Researcher: A leucine on one strand of the target lies within reach of both CDR1 and CDR2 of this nanobody. The target is a bacterial protein containing a HicB-like antitoxin domain of a toxin-antitoxin system.

The target sequence is: MKDRKVEKVLKYTVVFEPSEEGGYVASVPVLPGCLSQGETFEEATKMIKDAISGYLVVLKEKGEEIPKESGEVVISKVEVYGPSL

The starting nanobody is: EVQLLESGGGEVQPGGSLRLSCAASGFTVSDDTMSWYRQAPGKQREWVSHIHIPGSTAYAESVKGRFTISRDNAKNTLYLQMSSLRAEDTAVYYCARGRRIYGRSERVWGQGTLVTVKP

Folding the sequences together gives this model.
Amino acid sequence: MKDRKVEKVLKYTVVFEPSEEGGYVASVPVLPGCLSQGETFEEATKMIKDAISGYLVVLKEKGEEIPKESGEVVISKVEVYGPSL
Amino acid sequence: EVQLLESGGGEVQPGGSLRLSCAASGFTVSDDTMSWYRQAPGKQREWVSHIHIPGSTAYAESVKGRFTISRDNAKNTLYLQMSSLRAEDTAVYYCARGRRIYGRSERVWGQGTLVTVKP
């Protein structure tokens, strides 16, 4: 009887920004330096998923702890009155 | 002072190979995400590849399977192994240290090395 592999689903917050080179750069706040790019939001999403997976595999191979997000992350914009410009 | 110096560019026939080097000083290449970019004459600079802090890699679709980014921590050097080169790969290639997203955009660039793939 074969044991079945069960893959763990891990969730990470991803930030997308317009790139100077066009499209989007995606980054992962709790994985330092984990970056990827794509010409569209959908492509950048695919690329950052692949980048995260590779990043975590290398951490595990090195025996390093897999970073986890501690609780719920909220990213928001707030408005403030600035000094006269 | 942080400095990056690219080398290894030159002329090559289609289908050929080149290895670019980027010697770093003033920081350790494994402490930051390192990247290659390229700019063809008259065109916008484009991203080529990243090597992340732990050593994982990412590539632009146009170069996947043909280019390999790597680093040698003992020599403090970043590499780009290019194979199956095409005319469209003709560009000045730049290595770059890190990119901050939000707060400020900080990248340190080398001077570039020219790769010419003959038609």
């Amino acid at each position: 009887m074969k044991d079945r592999k069960v893959e763990k689903v891990l969730k990470y917050t991803v930030v997308f920004e317009p790139s100077e080179e066009g499209g989007y750069v995606a980054s992962v706040p709790v994985l330092p330096g984990c970056l990827s790019q794509g010409e569209t939001f959908e492509e950048a999403t695919k690329m950052i998923k692949d980048a995260i997976s590779g990043y975590l595999v290398v951490l595990k191979e090195k025996g390093e702890e897999i970073p986890k997000e501690s609780g719920e992350v909220v990213i928001s914009k707030v408005e403030v009155y600035g000094p006269s410009l | 002072e942080v400095q990056l110096l690219e080398s290894g560019g030159g002329e090559v026939q289609p289908g050929g190979s080149l290895r670019l080097s980027c010697a770093a000083s003033g920081f350790t290449v494994s402490d930051d995400t390192m990247s290659w970019y390229r700019q063809a004459p008259g065109k916008q600079r484009e991203w080529v590849s990243h090597i992340h802090i732990p050593g994982s890699t990412a590539y632009a679709e146009s170069v996947k399977g043909r280019f390999t980014i790597s680093r040698d921590n003992a020599k403090n050097t970043l590499y780009l192994q290019m194979s199956s080169l095409r005319a469209e790969d003709t560009a000045v290639y730049y290595c770059a240290r890190g990119r901050r997203i939000y707060g400020r955009s900080e990248r340190v660039w080398g001077q570039g090395t020219l790769v010419t793939v003959k038609p």

How do they fit together?

Modeller: Structures and outcomes here are computed, not measured, with each effect on binding read from a predicted complex and how its interface scores. The leucine is L35. Binder T33, H50 and H52 gather around it, while P54 and S56 rest against a helical surface of the target. Binder R45 and R107 form salt bridges with the target's loop residues E20 and E21.

Researcher: What does S105T do in CDR3?

Modeller: Binder S105 only grazes target E20. With threonine, predicted binding is about the same. T105 brushes target E17, V25 and L35, probably too lightly for the extra methyl group to matter. The starting design remains the parent sequence, the one each variant is built on and compared with.

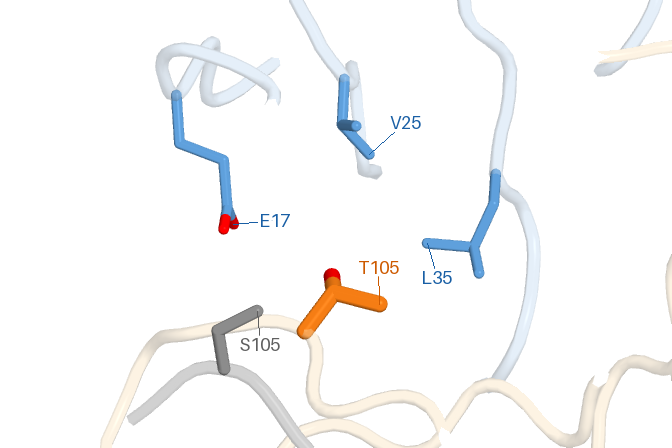
S105T near target E17, V25 and L35, with the old binder laid onto the new pose, the old side chain gray, the new one orange and target residues blue. Here and below, any dashes link polar atoms that lie close in one sampled model; the text follows the consensus of the predictions, so the two can differ.

Researcher: And P54L, in CDR2?

Modeller: Binder P54 nestles against target Y55, V58 and L59, and its backbone hydrogen-bonds to K62. The variant is predicted to bind worse. It has no reliable placement on the target, so its contacts are unknown. Leucine is also hydrophobic, which suggests that proline's compact shape or its restraint on the backbone matters.

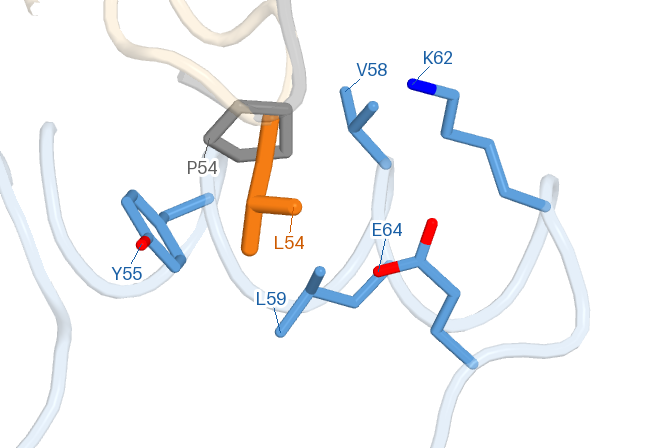
P54L laid onto the earlier design's pose, with target Y55, V58, L59 and K62.

Researcher: What about P54K together with R99I?

Modeller: This replaces the same proline and also R99 in CDR3, which leans on target V25. The modelled interaction gets weaker, and no dependable pose emerges. A flexible, charged lysine may suit the nonpolar helix surface poorly, but either mutation could be responsible.

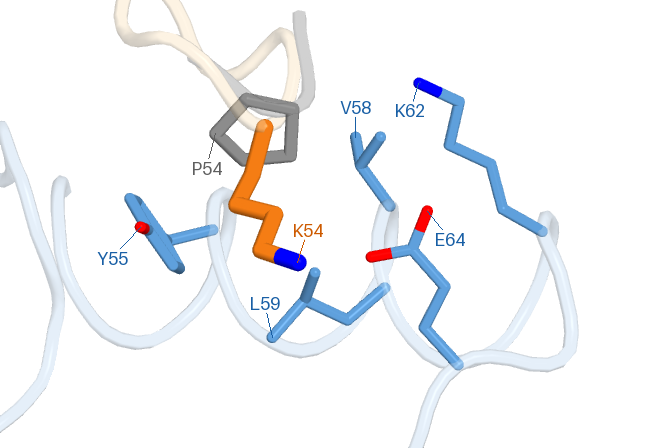
P54K superposed on the earlier design's pose, beside target Y55, V58, L59 and K62.

Researcher: How does S56Y fare?

Modeller: Binder S56, in CDR2, lies against G54 and V58 of the target helix. Tyrosine is predicted to impair binding and leaves the arrangement of the complex uncertain. Glycine has no side chain and lets a partner approach closely, so there may be no room for a large ring.

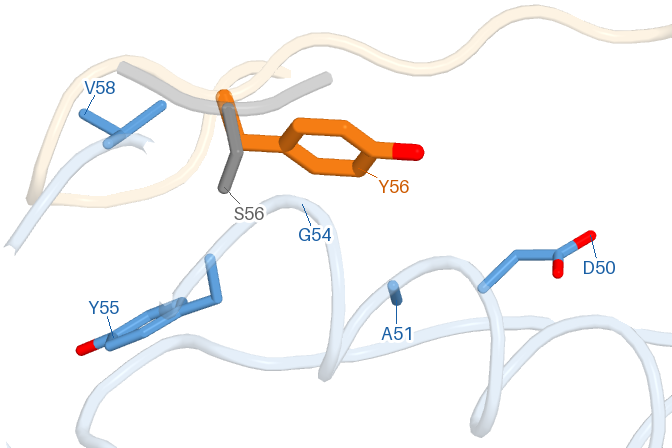
S56Y with target A51, G54, Y55 and V58.

Researcher: And the smaller ring of S56H?

Modeller: It replaces the same serine beside target G54 and V58, and the variant is inferior by the score. Its contacts cannot be trusted, but histidine is still much bulkier than serine and could crowd the helix.

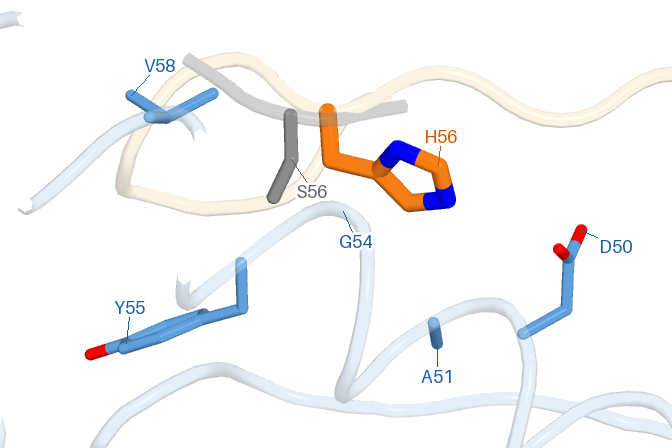
S56H beside target A51, G54, Y55 and V58.

Researcher: What happens with H52N?

Modeller: Binder H52, in CDR2, sits against target C34 and Y55 and hydrogen-bonds to the backbone of L35. The asparagine variant is expected to be a weaker binder, with no well-defined pose. An amide can still form hydrogen bonds, so the missing ingredient may be the ring's flat packing surface.

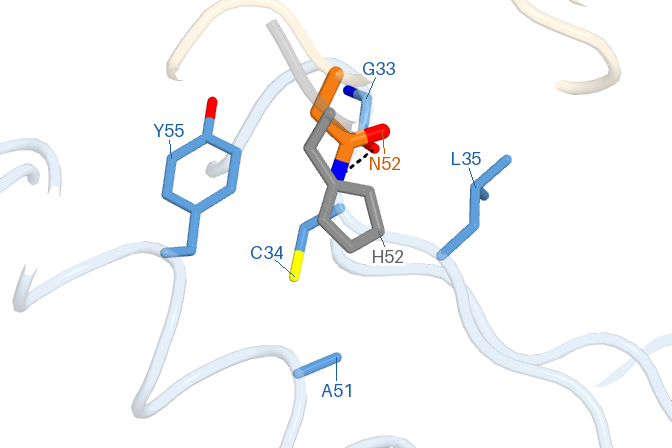
H52N with target C34, L35, A51 and Y55.

Researcher: What does a negative charge do, as in S56D?

Modeller: The serine that meets target G54 and V58 is small and neutral. With aspartate, the nanobody is predicted to bind worse and cannot be placed with confidence. Beyond the added size, a carboxylate would probably pay a price for shedding water against this nonpolar patch.

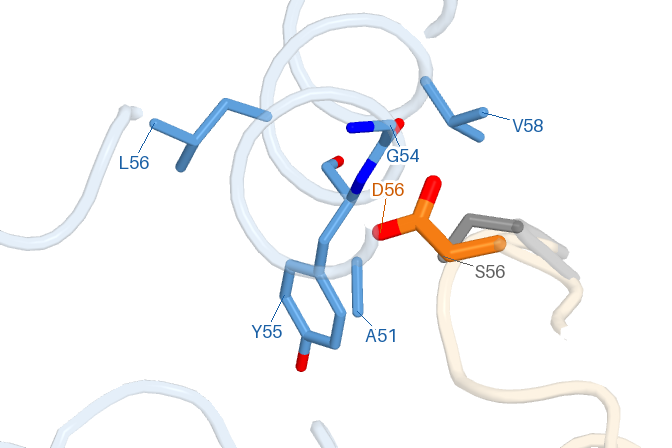
S56D laid onto the earlier design's pose, near target G54, Y55 and V58.

Researcher: And aspartate in CDR1, with T33D?

Modeller: Binder T33 touches target G33 and L35 and hydrogen-bonds to the G33 backbone. The mutation is predicted to impair binding. No trustworthy complex shows why, although aspartate lacks both the hydroxyl that can donate a hydrogen bond and the methyl group that suits a neighbouring leucine.

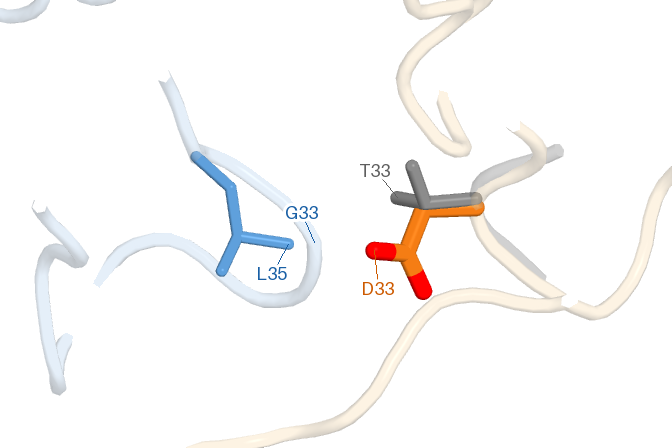
T33D beside target G33 and L35.

Researcher: How does H52T compare with the parent sequence?

Modeller: It removes the histidine that contacts target C34, Y55 and the L35 backbone. The modelled interaction gets weaker, and the pose is unresolved. Threonine, like asparagine, may be too short to fill the space the ring occupies.

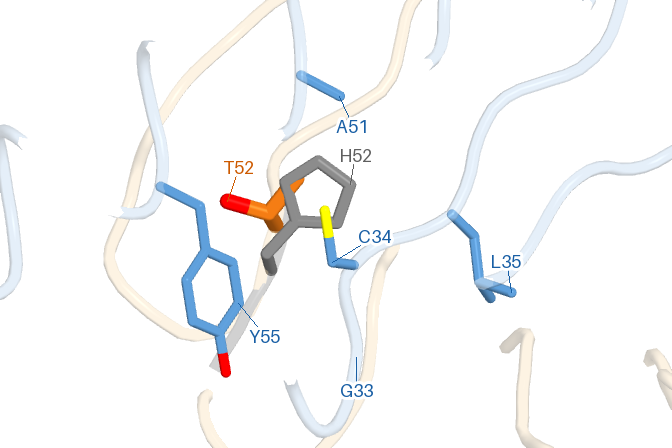
H52T with target C34, L35, A51 and Y55.

Researcher: What about a hydrophobic side chain at 56, with S56I?

Modeller: Again the serine against target G54 and V58 is replaced. This variant is inferior by the score and has no convincing pose. Isoleucine should match a nonpolar surface chemically, so the result points toward size or shape as the constraint.

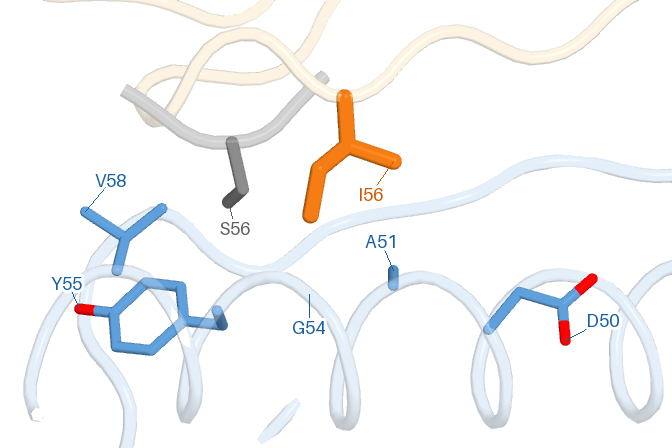
S56I near target A51, G54, Y55 and V58.

Researcher: And S56E combined with A58V?

Modeller: Binder S56 touches the target helix, whereas binder A58, also in CDR2, has no consistent partner. The double variant is expected to be a weaker binder, and its geometry is uncertain. Glutamate fits the pattern of larger residues faring poorly at 56, though the valine's effect cannot be separated. The parent sequence is still the starting one.

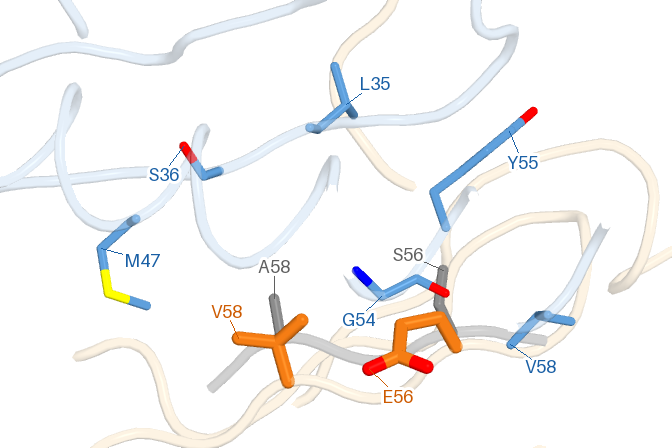
S56E and A58V with target L35, S36, M47, G54, Y55 and V58.

Researcher: What comes of H52F with R100Y?

Modeller: Binder H52 has its contacts with target C34, Y55 and the L35 backbone, while R100 in CDR3 makes no lasting contact. Together the mutations are predicted to improve binding, and both enter the parent sequence. F52 gives up the hydrogen bond but fits against target C34, L35, A51 and Y55. Y100 lies over target V25, S27 and L35, and binder H50 gains a hydrogen bond to target Q37. Broader aromatic packing around L35 is a plausible reason, but neither mutation can take the credit alone.

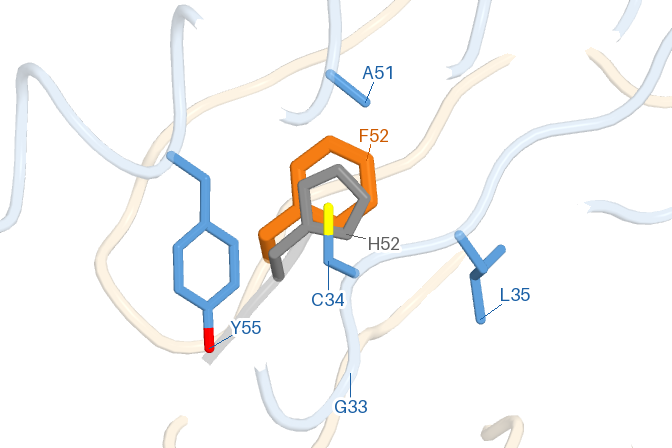
H52F among target C34, L35, A51 and Y55.

Researcher: From there, what does F52Y do?

Modeller: Binder F52 is surrounded by target C34, L35, A51 and Y55. With tyrosine, the modelled interaction gets stronger, and Y52 is carried forward. It keeps those neighbours and restores a hydrogen bond to the L35 backbone, so it seems to combine phenylalanine's packing with a polar link like histidine's. Elsewhere, the backbone of binder G103 gains a hydrogen bond to target E17.

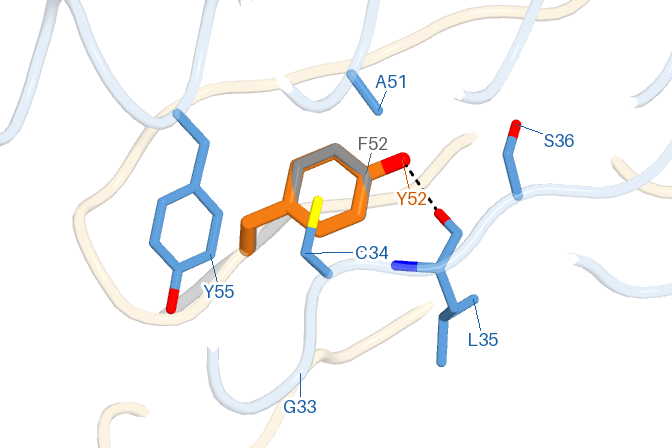
F52Y among target C34, L35, S36, A51 and Y55.

Researcher: How does this parent sequence respond to P54Q?

Modeller: The proline still rests on target Y55, V58 and L59, with its backbone bonded to K62. The variant is predicted to bind far worse, and no credible pose remains. Glutamine may loosen the loop while bringing a polar amide to a hydrophobic surface.

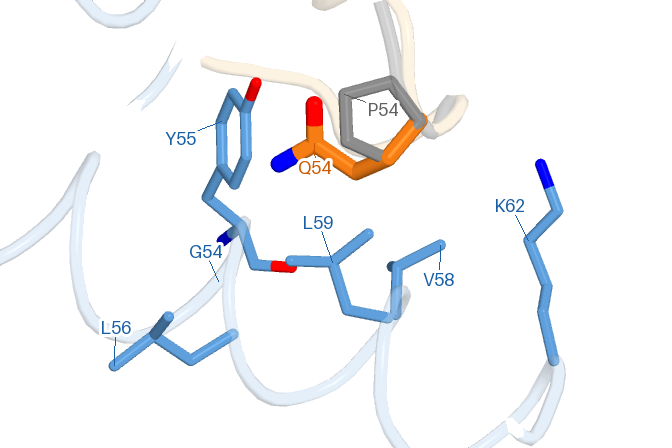
P54Q laid onto the earlier design's pose, with target Y55, V58, L59 and K62.

Researcher: And the nonpolar side chain of P54M?

Modeller: Methionine takes the place of the same helix-facing proline, and the result is far inferior by the score. The contacts cannot be read reliably. As with leucine, hydrophobic character alone appears not to substitute for a compact, rigid ring.

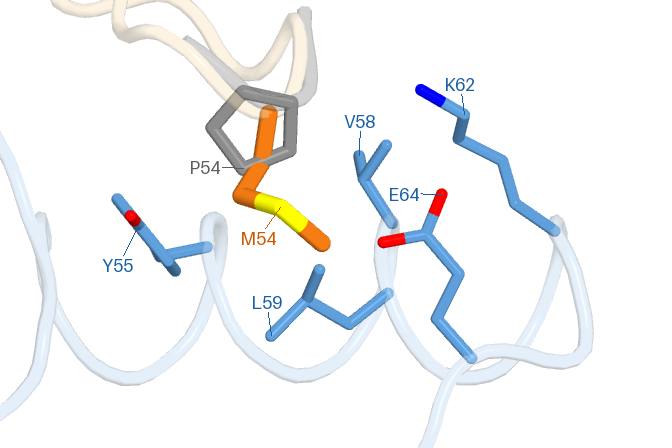
P54M superposed on the earlier design's pose, near target Y55, V58, L59 and K62.

Researcher: What about Y52R and I53Y together?

Modeller: Binder Y52 fills the space by target C34, L35, A51 and Y55, and its CDR2 neighbour I53 touches target P32. The pair is predicted to impair binding greatly, leaving the docking uncertain. Arginine would put a charge in a largely nonpolar spot, and tyrosine may fit poorly against P32. Either or both could account for the loss.

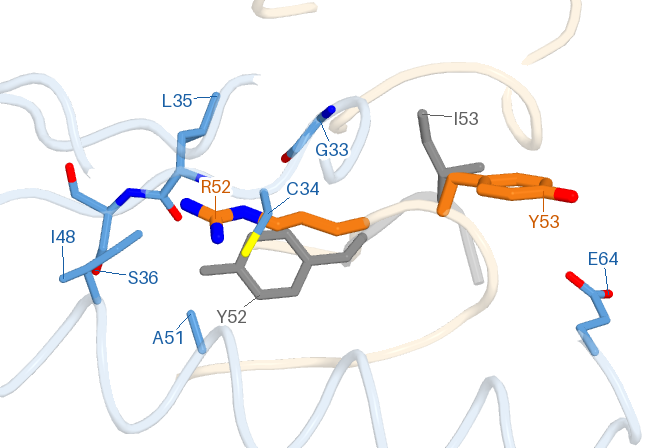
Y52R and I53Y laid onto the earlier design's pose, with target G33, C34, L35 and A51.

Researcher: Valine is close to proline in size. What does P54V give?

Modeller: At stake are the proline's contacts with target Y55, V58 and L59 and its backbone bond to K62. The variant is expected to be a much weaker binder. Yet V54 keeps all of these, so the local contacts do not explain the result. The bond from binder G103 to target E17 is lost, though its importance is unclear. Proline's restraint on the loop is an inference that would fit every replacement at 54.

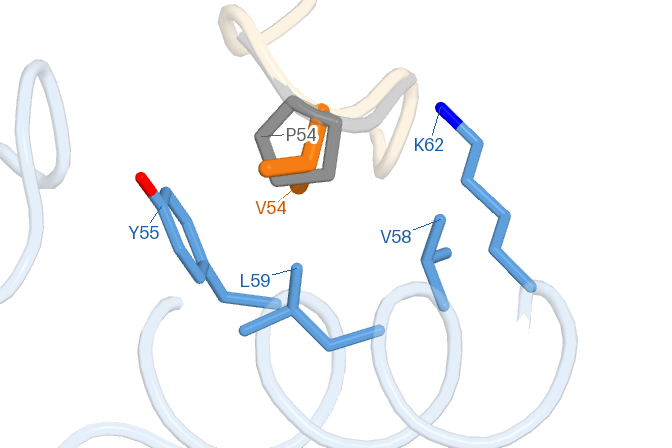
P54V with target Y55, V58, L59 and K62.

Researcher: What does G98M do in CDR3?

Modeller: Binder G98 hardly reaches target L35. The methionine variant is predicted to bind better and becomes the parent sequence. M98 presses against L35, probably covering hydrophobic surface that glycine leaves open. The gain comes despite the loss of binder R45's salt bridges to target E20 and E21, and of the G103 bond to E17. That bond is therefore unlikely to explain the valine result by itself.

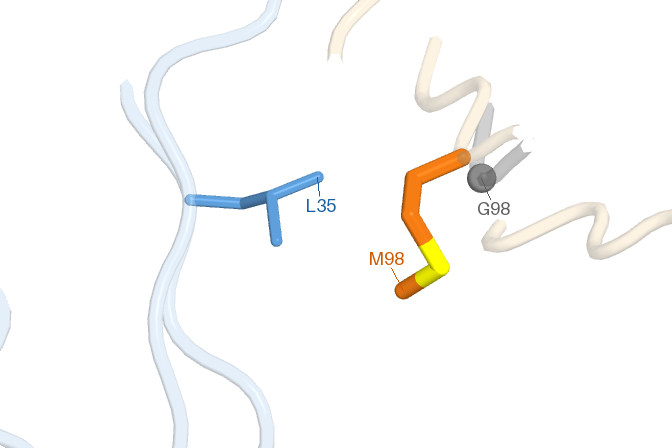
G98M beside target L35.

Researcher: And I53H?

Modeller: Binder I53 leans on P32 in a target loop. With histidine, the modelled interaction gets much weaker, and the nanobody has no dependable placement. A more polar ring may match the target proline less well than a branched aliphatic side chain does. That agrees with the variant containing I53Y, although only this one isolates the position. I53 stays.

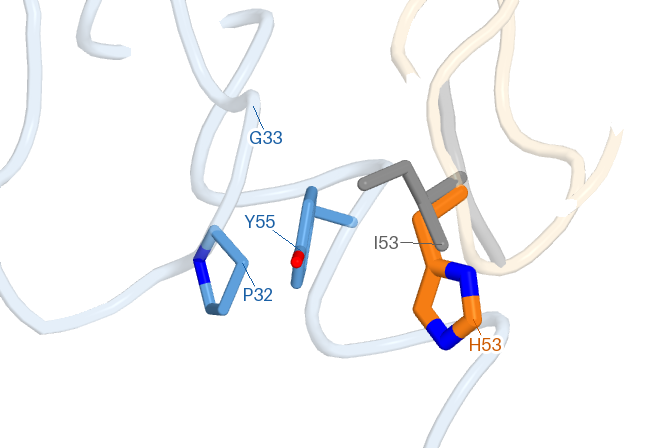
I53H with target P32, G33 and Y55.

Researcher: Which design comes out best overall?

Modeller: It is the one carrying H52Y, G98M and R100Y. It is predicted to bind far better than the start, and its interface is modelled with confidence.

Its sequence is: EVQLLESGGGEVQPGGSLRLSCAASGFTVSDDTMSWYRQAPGKQREWVSHIYIPGSTAYAESVKGRFTISRDNAKNTLYLQMSSLRAEDTAVYYCARMRYIYGRSERVWGQGTLVTVKP

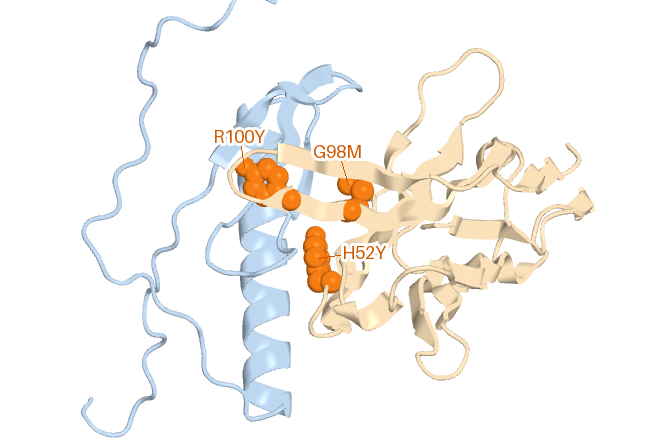
The whole final complex, with the target pale blue, the binder pale orange and the side chains that differ from the start as orange spheres.

Researcher: So what does this target want from a binder?

Modeller: The predictions favor hydrophobic packing around target L35, together with hydrogen bonds to the nearby backbone. Tyrosine at binder position 52 supplies both, lying against target C34, A51 and Y55 while bonding to the L35 backbone. Methionine at 98 covers L35, and threonine at 33 bonds to the backbone of target G33. Tyrosine at 100 rests on target S27 in the final complex, though its own contribution is never isolated.

The rest of CDR2 appears to need a close fit, with isoleucine at 53 against target P32, proline at 54 against Y55, V58 and L59, and a small serine at 56 against G54 and V58. Around this core, binder W47 touches target Q37 and M47, binder H50 contacts L35 and bonds to Q37, and binder R107 pairs with E20 and E21, but no variant tests those positions.

The predictions argue against replacing the proline at 54, enlarging the side chain at 56, or placing a short polar residue at 52, histidine at 53 or aspartate at 33.